# Swapping side chains in a minibinder against ribosome-binding factor A

The target was bacterial ribosome-binding factor A.

Target sequence: MSSIRQEKVGSLIKQELSMIFQREANMHYEGLFITVTQVRMSPDLGSAKIYLSFMAVKDPEEALKVVKKESNWTRRTLAGIIGKQVRRIPELNFYIDDSLDYYDAVEKALKG

Starting binder sequence: HPSEEVRRLLQEIYVMRAEFGLFLAENKGMERARAIYERFRKIDYEALPARELLRKVKEMRRLEKEILAAQ

A model of the two together, with the target as the first chain:
């Protein structure tokens, strides 16, 4: 079970990465539409598992390579946005989530 | 917040609607997909209750995966 701090930092990173992927799609992510479905923080907050769903792609693994290629830029950009809110910027590790299960979490959020 | 979740769902369905429109413009003969798209194109998604919007997004994501996998 993750701590309250892990959940807070994970939610912040999810929100800000979602904005980065949306705003920078054409310049840095080859125009891909990228959804961040989940962020899971390590207990020491030193790393983050970032789960991604790609829309309108035939090969999600190739899309993931695009994101991984830009990983250093992505992390530096995130650091510039959240650097005053966290003690350190975690290492970012990206994974595919091509299930529809994350909509269960969306449904819970809609009910409050 | 519910408004943040609704905003994200709207963004998802608008992207899928645009992508389906472009795909169908380039691929004649996809009659089943075209009929589904025409139905979804006419929906006023901003007027839907949030749970109905969520159901439409899930329906479109399933269809998207099937259509793109068939390419």
């Amino acid at each position: 079970m993750s701590s309250i701090r892990q959940e807070k930092v994970g939610s912040l990173i999810k929100q800000e990465l979602s904005m980065i992927f949306q705003r920078e799609a054409n310049m840095h992510y080859e125009g891909l539409f990228i959804t961040v479905t989940q962020v899971r923080m390590s207990p020491d907050l030193g790393s983050a598992k970032i789960y991604l769903s790609f829309m309108a792609v035939k090969d999600p693994e190739e899309a993931l390579k695009v994101v991984k290629k830009e990983s250093n830029w992505t992390r530096r950009t995130l650091a510039g946005i959240i650097g005053k809110q966290v003690r350190r910027i975690p290492e970012l590790n990206f994974y595919i989530d091509d299930s529809l299960d994350y909509y269960d979490a969306v449904e819970k959020a809609l009910k409050g | 917040h519910p408004s943040e979740e609704v905003r994200r769902l709207l963004q998802e369905i608008y992207v899928m609607r645009a992508e389906f429109g472009l795909f169908l413009a380039e691929n004649k003969g996809m009659e089943r997909a075209r009929a589904i798209y025409e139905r979804f194109r006419k929906i006023d998604y901003e007027a839907l209750p949030a749970r109905e919007l969520l159901r439409k997004v899930k329906e479109m994501r399933r269809l998207e995966k099937e259509i793109l996998a068939a390419q």

All structures and outcomes below were computed, and none was confirmed by experiment.

## Step 1. Glutamate 64 to leucine

Glu64, in the binder's third helix, lay against target Met55 and hydrogen-bonded to the backbone of target Ala56. The swap was predicted to disfavor binding. No reliable pose emerged, but leucine cannot make that bond, which may explain the loss. The starting sequence remained the working design.

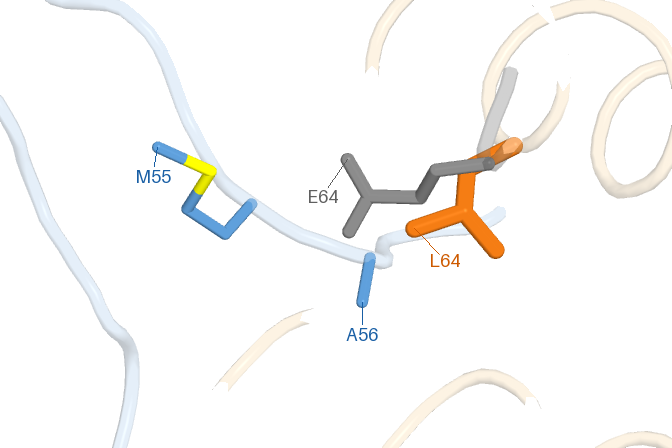
Glutamate 64 to leucine near Met55 and Ala56, with the old side chain gray, the new one orange and target residues blue. Only one of the repeated predictions is pictured each time, with dashes for its possible hydrogen bonds; some don't hold up in repeat predictions, and the text doesn't count them.

## Step 2. Glutamate 12 to tyrosine and leucine 68 to tyrosine

Glu12, in the binder's first helix, touched target Met55 and hydrogen-bonded to target Tyr103; Leu68, in the third, grazed target Val57 and Lys58. Following these swaps, the binder was expected to bind more weakly. Its placement was uncertain, and neither tyrosine could be blamed separately.

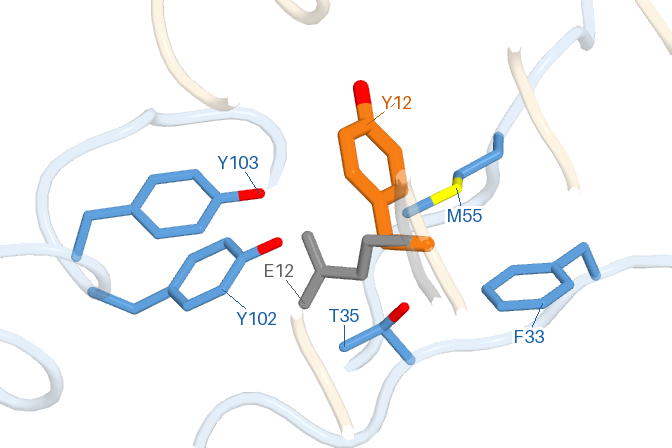
Glutamate 12 to tyrosine, overlaid on the earlier pose, with target Phe33, Met55 and Tyr103.

## Step 3. Glutamate 19 to tyrosine and arginine 51 to phenylalanine

Binder Glu19, in the first helix, touched target Ala56, while Arg51, in the third, sat near the like charge of target Lys111. Introducing both swaps greatly increased predicted affinity, and they entered the working design.

Tyr19 still met Ala56, Phe51 lay against target Glu107, Leu110 and Lys111, and binder Arg61 gained a hydrogen bond to the backbone of target Phe54. Relieved repulsion and added nonpolar contact may both have helped.

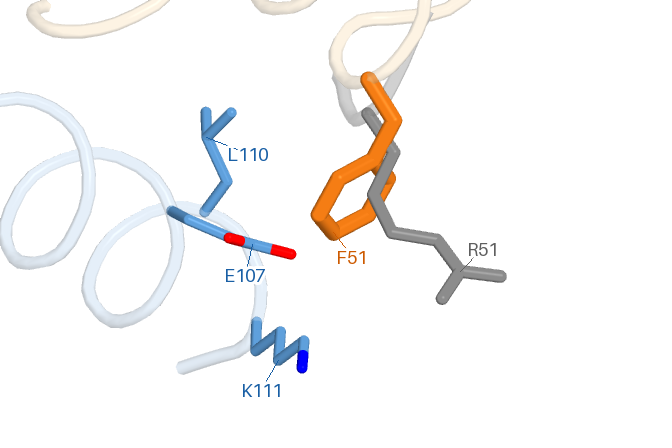
Arginine 51 to phenylalanine beside target Glu107, Leu110 and Lys111.

## Step 4. Alanine 50 to phenylalanine

Binder Ala50, in the third helix, rested on target Leu110. The swap strongly disfavored modelled binding. Phe50 still reached Leu110, but binder Leu54 lost it, and binder Glu5 and Leu9 lost target Ala109 and Val106. The ring probably wedged the helices apart.

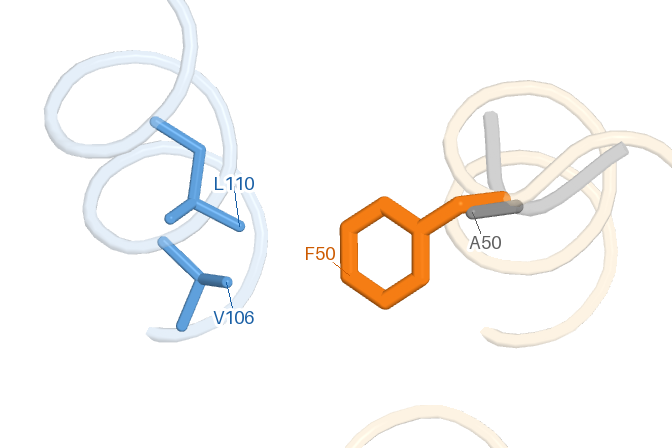
Alanine 50 to phenylalanine beside target Val106 and Leu110.

## Step 5. Arginine 62 to leucine

Binder Arg62, in the third helix, only brushed target Leu100. Following the swap, predicted binding was about as strong as before, and arginine stayed. Leucine made equally little contact, suggesting a peripheral position.

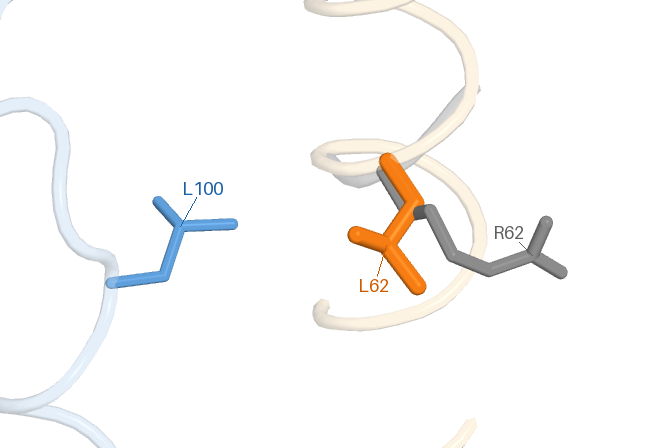
Arginine 62 to leucine near target Leu100.

## Step 6. Arginine 61 to tyrosine and glutamate 64 to leucine

Binder Arg61 hydrogen-bonded to target Ser53, Tyr103 and the Phe54 backbone, while binder Glu64 held the target's Ala56 backbone. Introducing the pair sharply decreased computed affinity and left no dependable pose. Tyrosine probably could not reproduce arginine's several bonds, compounding the cost of Leu64.

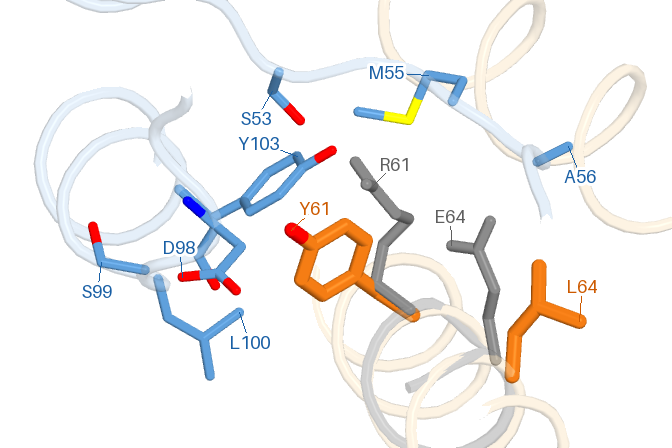
Arginine 61 to tyrosine and glutamate 64 to leucine, with target Ser53, Met55, Ala56 and Tyr103.

## Step 7. Alanine 50 to tyrosine and phenylalanine 51 to isoleucine

Both binder residues touched target Leu110, and Phe51 also met target Glu107 and Lys111. These swaps disfavored predicted binding. Tyr50 kept Leu110, Ile51 kept only Glu107, and the binder's first helix lost contacts. This again suggested crowding at position 50, though isoleucine may have contributed.

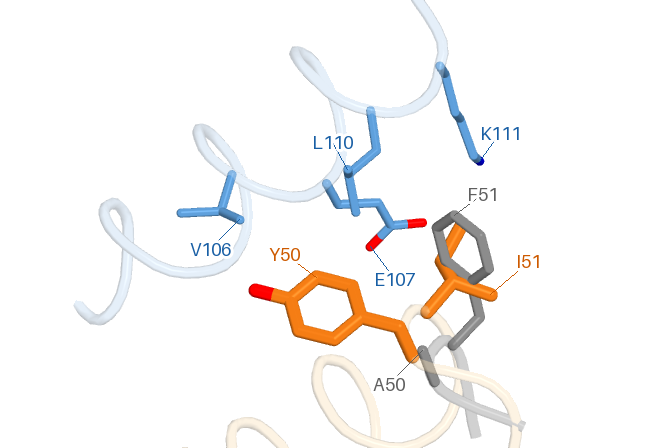
Alanine 50 to tyrosine and phenylalanine 51 to isoleucine, with target Glu107, Leu110 and Lys111.

## Step 8. Glutamate 12 to asparagine

In the working design, Glu12 touched target Phe33 and Met55 and hydrogen-bonded to target Tyr102 and Tyr103. Following the swap, modelled binding was far weaker, with no trustworthy pose. Shorter and uncharged, asparagine probably served the tyrosine hydroxyls poorly.

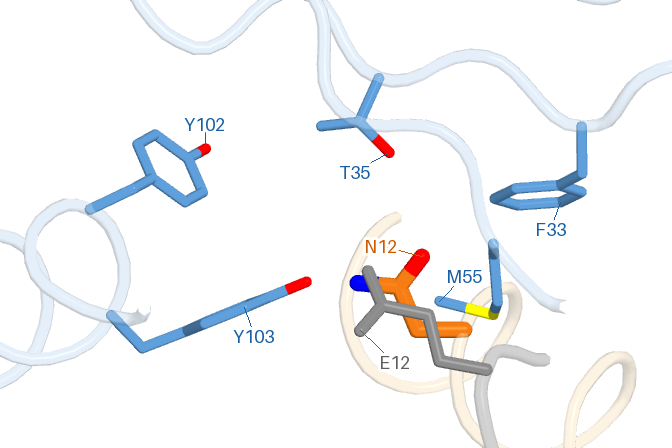
Glutamate 12 to asparagine among target Phe33, Met55, Tyr102 and Tyr103.

## Step 9. Glutamine 11 to leucine and leucine 54 to isoleucine

Binder Gln11, in the first helix, touched target Phe33; Leu54, in the third, nestled among target Tyr103, Val106, Glu107 and Leu110. Introducing these swaps decreased predicted affinity. Both replacements kept their partners, but binder Glu5, Leu9 and Phe51 each lost contact with part of the target helix. Isoleucine's different branching may have shifted the fit.

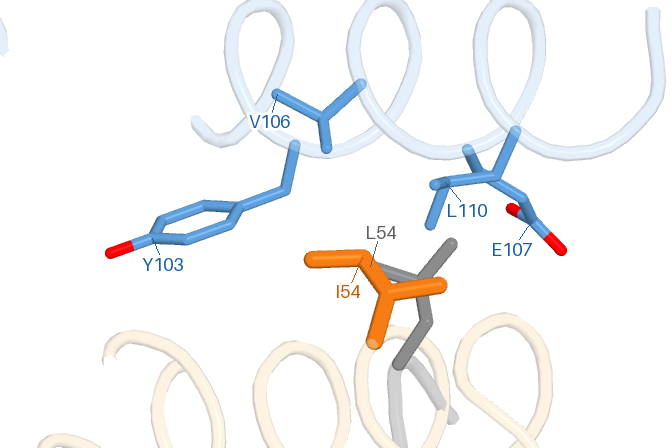
Leucine 54 to isoleucine among target Tyr103, Val106, Glu107 and Leu110.

## Step 10. Arginine 8 to leucine and leucine 54 to glutamine

Binder Arg8, in the first helix, lay on target Phe33 and hydrogen-bonded to target Thr35 and the Ile34 backbone; binder Leu54 faced the target helix. Together the swaps strongly disfavored computed binding. The pose was unresolved, but lost hydrogen bonds and an amide in largely nonpolar surroundings were both plausible costs.

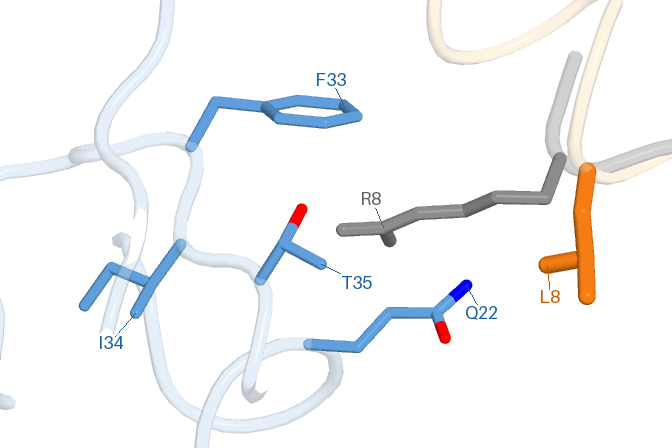
Arginine 8 to leucine, overlaid on the earlier pose, with target Phe33, Ile34 and Thr35.

## Step 11. Arginine 8 to lysine and lysine 28 to arginine

Binder Arg8 held the target's Phe33 to Thr35 strand, while Lys28, in a binder loop, had no lasting partner. Following these swaps, weaker binding was predicted. Lys8 only grazed target Thr35, and Arg28 approached the like charge of target Lys58. Positive charge alone seemed insufficient at position 8, although repulsion may also have mattered.

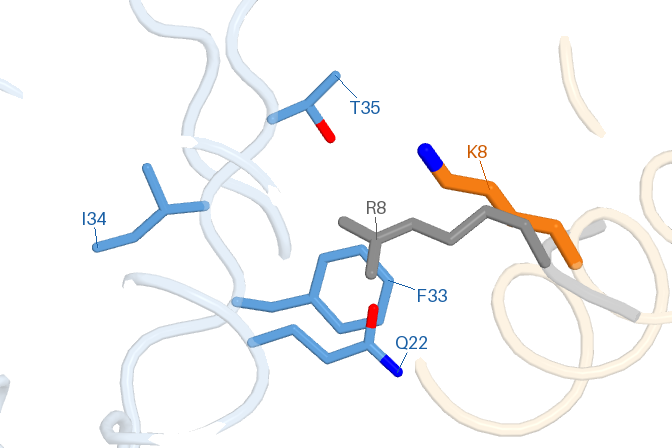
Arginine 8 to lysine beside target Phe33, Ile34 and Thr35.

## Step 12. Tyrosine 19 to phenylalanine

Binder Tyr19 rested on target Ala56. Introducing phenylalanine increased predicted affinity, and the swap joined the working design. Phe19 had the same partner, so contacts did not explain the gain; perhaps a ring without a hydroxyl better suited alanine's nonpolar methyl group.

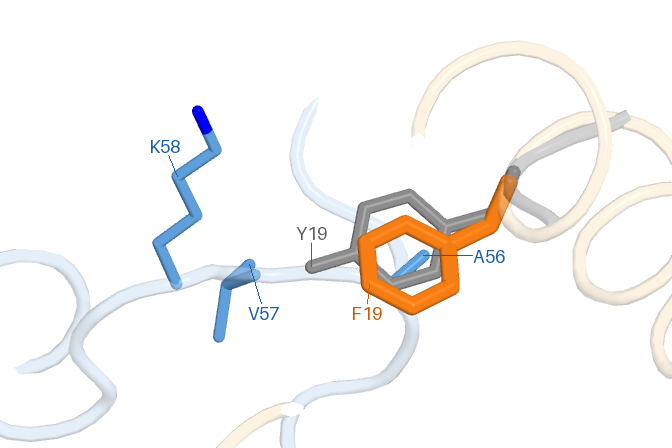
Tyrosine 19 to phenylalanine beside target Ala56, Val57 and Lys58.

## Step 13. Arginine 8 to isoleucine and lysine 65 to histidine

Binder Arg8 bonded to the target strand; Lys65, in the third helix, touched target Leu100 and hydrogen-bonded to the target's Asp98 backbone. The pair strongly disfavored modelled binding. Ile8 made no stable contact, and His65 touched both partners without the bond. Either loss could have been responsible.

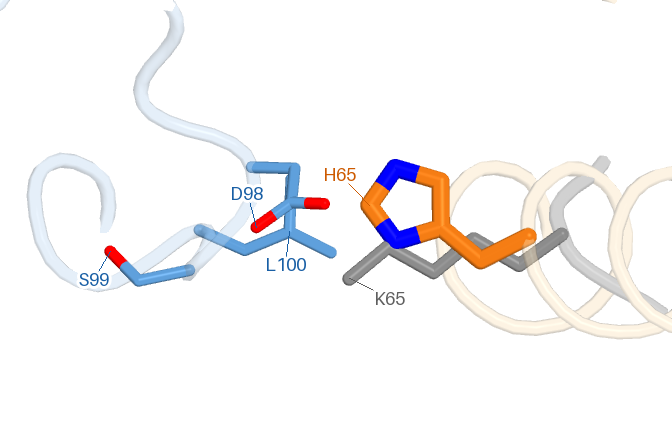
Lysine 65 to histidine beside target Asp98, Ser99 and Leu100.

## Step 14. Phenylalanine 19 to methionine and leucine 22 to arginine

In the binder's first helix, Phe19 touched target Ala56 and Leu22 had no consistent partner. Following these swaps, the binder was expected to bind far more weakly. Met19 kept Ala56 and Arg22 stayed unengaged, but binder Glu26 lost its salt bridge to target Lys58. That loss or the missing ring may have mattered.

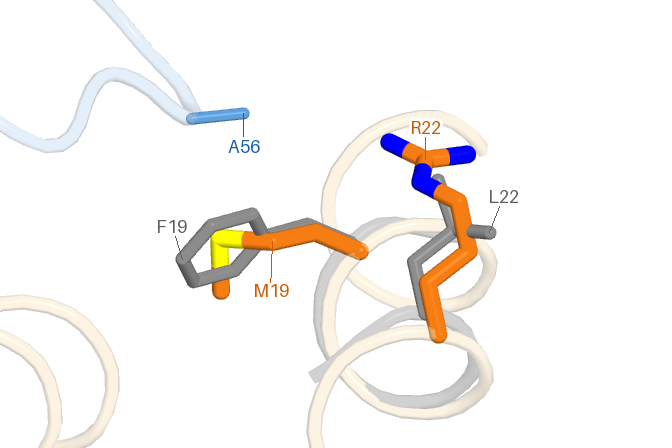
Phenylalanine 19 to methionine and leucine 22 to arginine, with target Ala56.

## Step 15. Methionine 16 to leucine and lysine 65 to alanine

Binder Met16, in the first helix, lay against target Met55, and binder Lys65 reached target Asp98 and Leu100. Introducing both swaps greatly decreased computed affinity, leaving the pose uncertain. Alanine cannot supply lysine's hydrogen bond, and branched leucine may have fitted less well than flexible methionine.

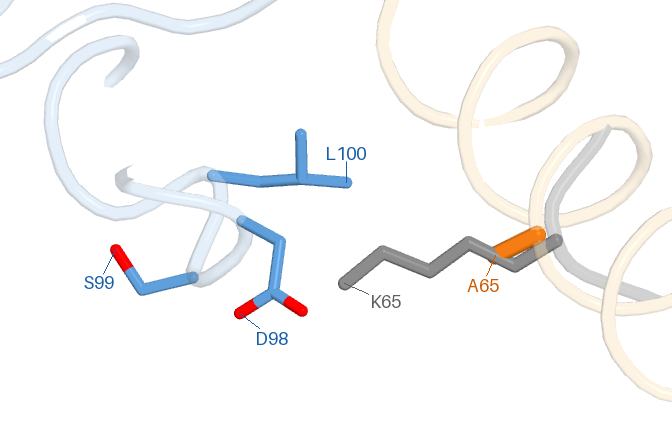
Lysine 65 to alanine, overlaid on the earlier pose, with target Asp98, Ser99 and Leu100.

## Step 16. Arginine 8 to alanine and leucine 9 to isoleucine

Binder Arg8 gripped the target strand, and its neighbor Leu9 touched target Val106. These swaps strongly disfavored predicted binding. Ala8 lost the strand and Ile9 scarcely reached Val106, suggesting that this end of the first helix had loosened from the target.

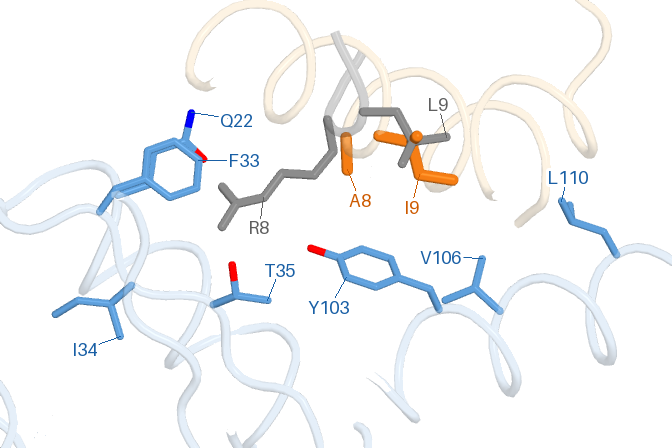
Arginine 8 to alanine and leucine 9 to isoleucine, with target Phe33, Thr35 and Val106.

## Step 17. Lysine 58 to methionine

The binder's own Lys58, in the third helix, leaned on target Tyr103. Following the swap, modelled binding was much weaker, without a reliable pose. The packing contact did not explain this; attraction to nearby target Asp104, which this lysine bridged in some variants, may have mattered.

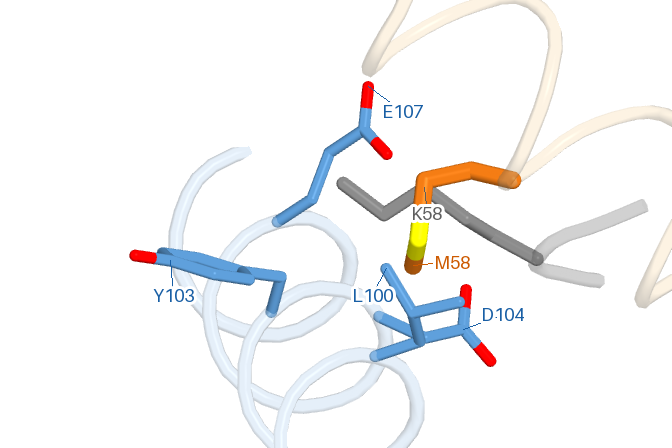
Lysine 58 to methionine near target Tyr103, Asp104 and Glu107.

## Step 18. Valine 15 to arginine and lysine 65 to glutamine

Binder Val15, in the first helix, sat against target Phe33 and Met55; binder Lys65 held target Asp98 and Leu100. Introducing the pair sharply decreased predicted affinity. Those contacts survived, and Arg15 even bonded to the target's Gly31 backbone. Contacts thus gave no explanation, though placing a charge on a nonpolar patch could have been costly.

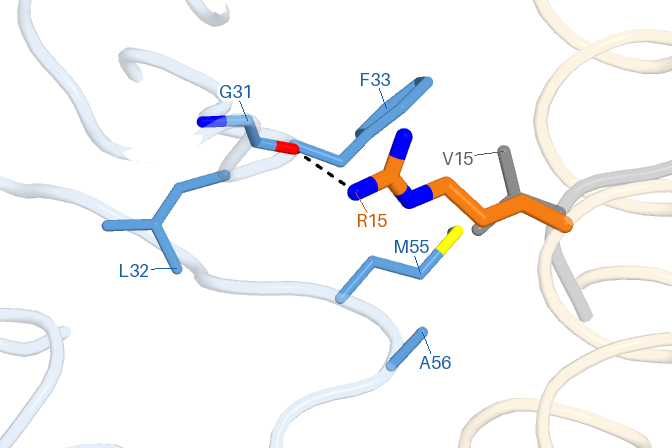
Valine 15 to arginine beside target Gly31, Phe33 and Met55.

## Step 19. Glutamine 11 to histidine

Binder Gln11 touched target Phe33. The swap strongly disfavored computed binding. His11 kept that contact, but binder Arg8 lost both Phe33 and its bond to target Ile34, so the ring may have displaced the arginine.

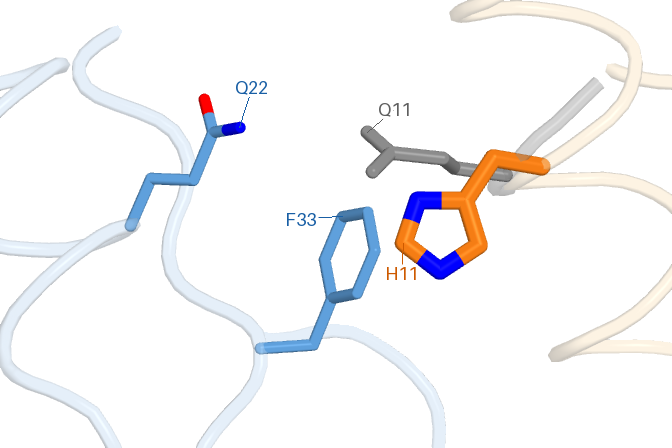
Glutamine 11 to histidine beside target Gln22 and Phe33.

## The best design and what the predictions favor

The working design from step 12 ranked highest, with predicted binding far stronger than at the start. Its net swaps were glutamate 19 to phenylalanine and arginine 51 to phenylalanine.

Final sequence: HPSEEVRRLLQEIYVMRAFFGLFLAENKGMERARAIYERFRKIDYEALPAFELLRKVKEMRRLEKEILAAQ

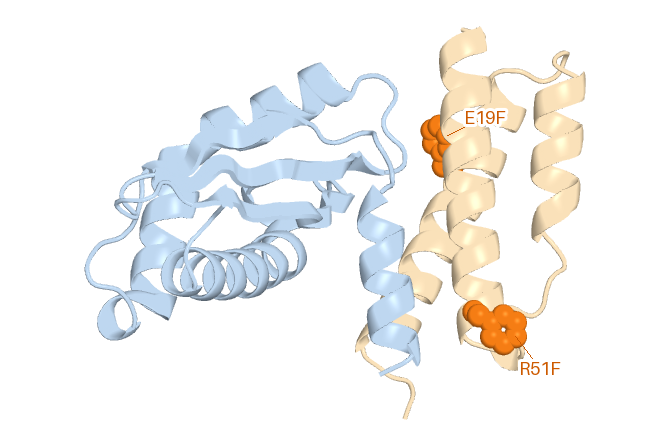
The final complex, with the target pale blue, the binder pale orange and side chains differing from the start as orange spheres.

The predictions favored long polar binder side chains that hydrogen-bond to the target: Arg8 at the Ile34 strand, Glu12 and Arg61 at Tyr103, and Glu64 and Lys65 at loop backbones. They also preferred binder Gln11 to histidine and binder Lys58 to methionine.

Nonpolar surfaces called for closely fitting partners: binder Val15 and Met16 on target Met55, Phe19 on target Ala56, and Leu9, Leu54 and a small Ala50 along the target helix. Phenylalanine at binder position 51 avoided a like charge, although its contacts did not persist in the final model. Evidence for positions 8, 9, 15, 16, 51, 54, 61 and 65 came only from paired swaps, making it less certain.

The predictions argued against adding bulk at position 50, shortening or removing hydrogen-bonding side chains, and placing positive charge beside target lysines or nonpolar patches.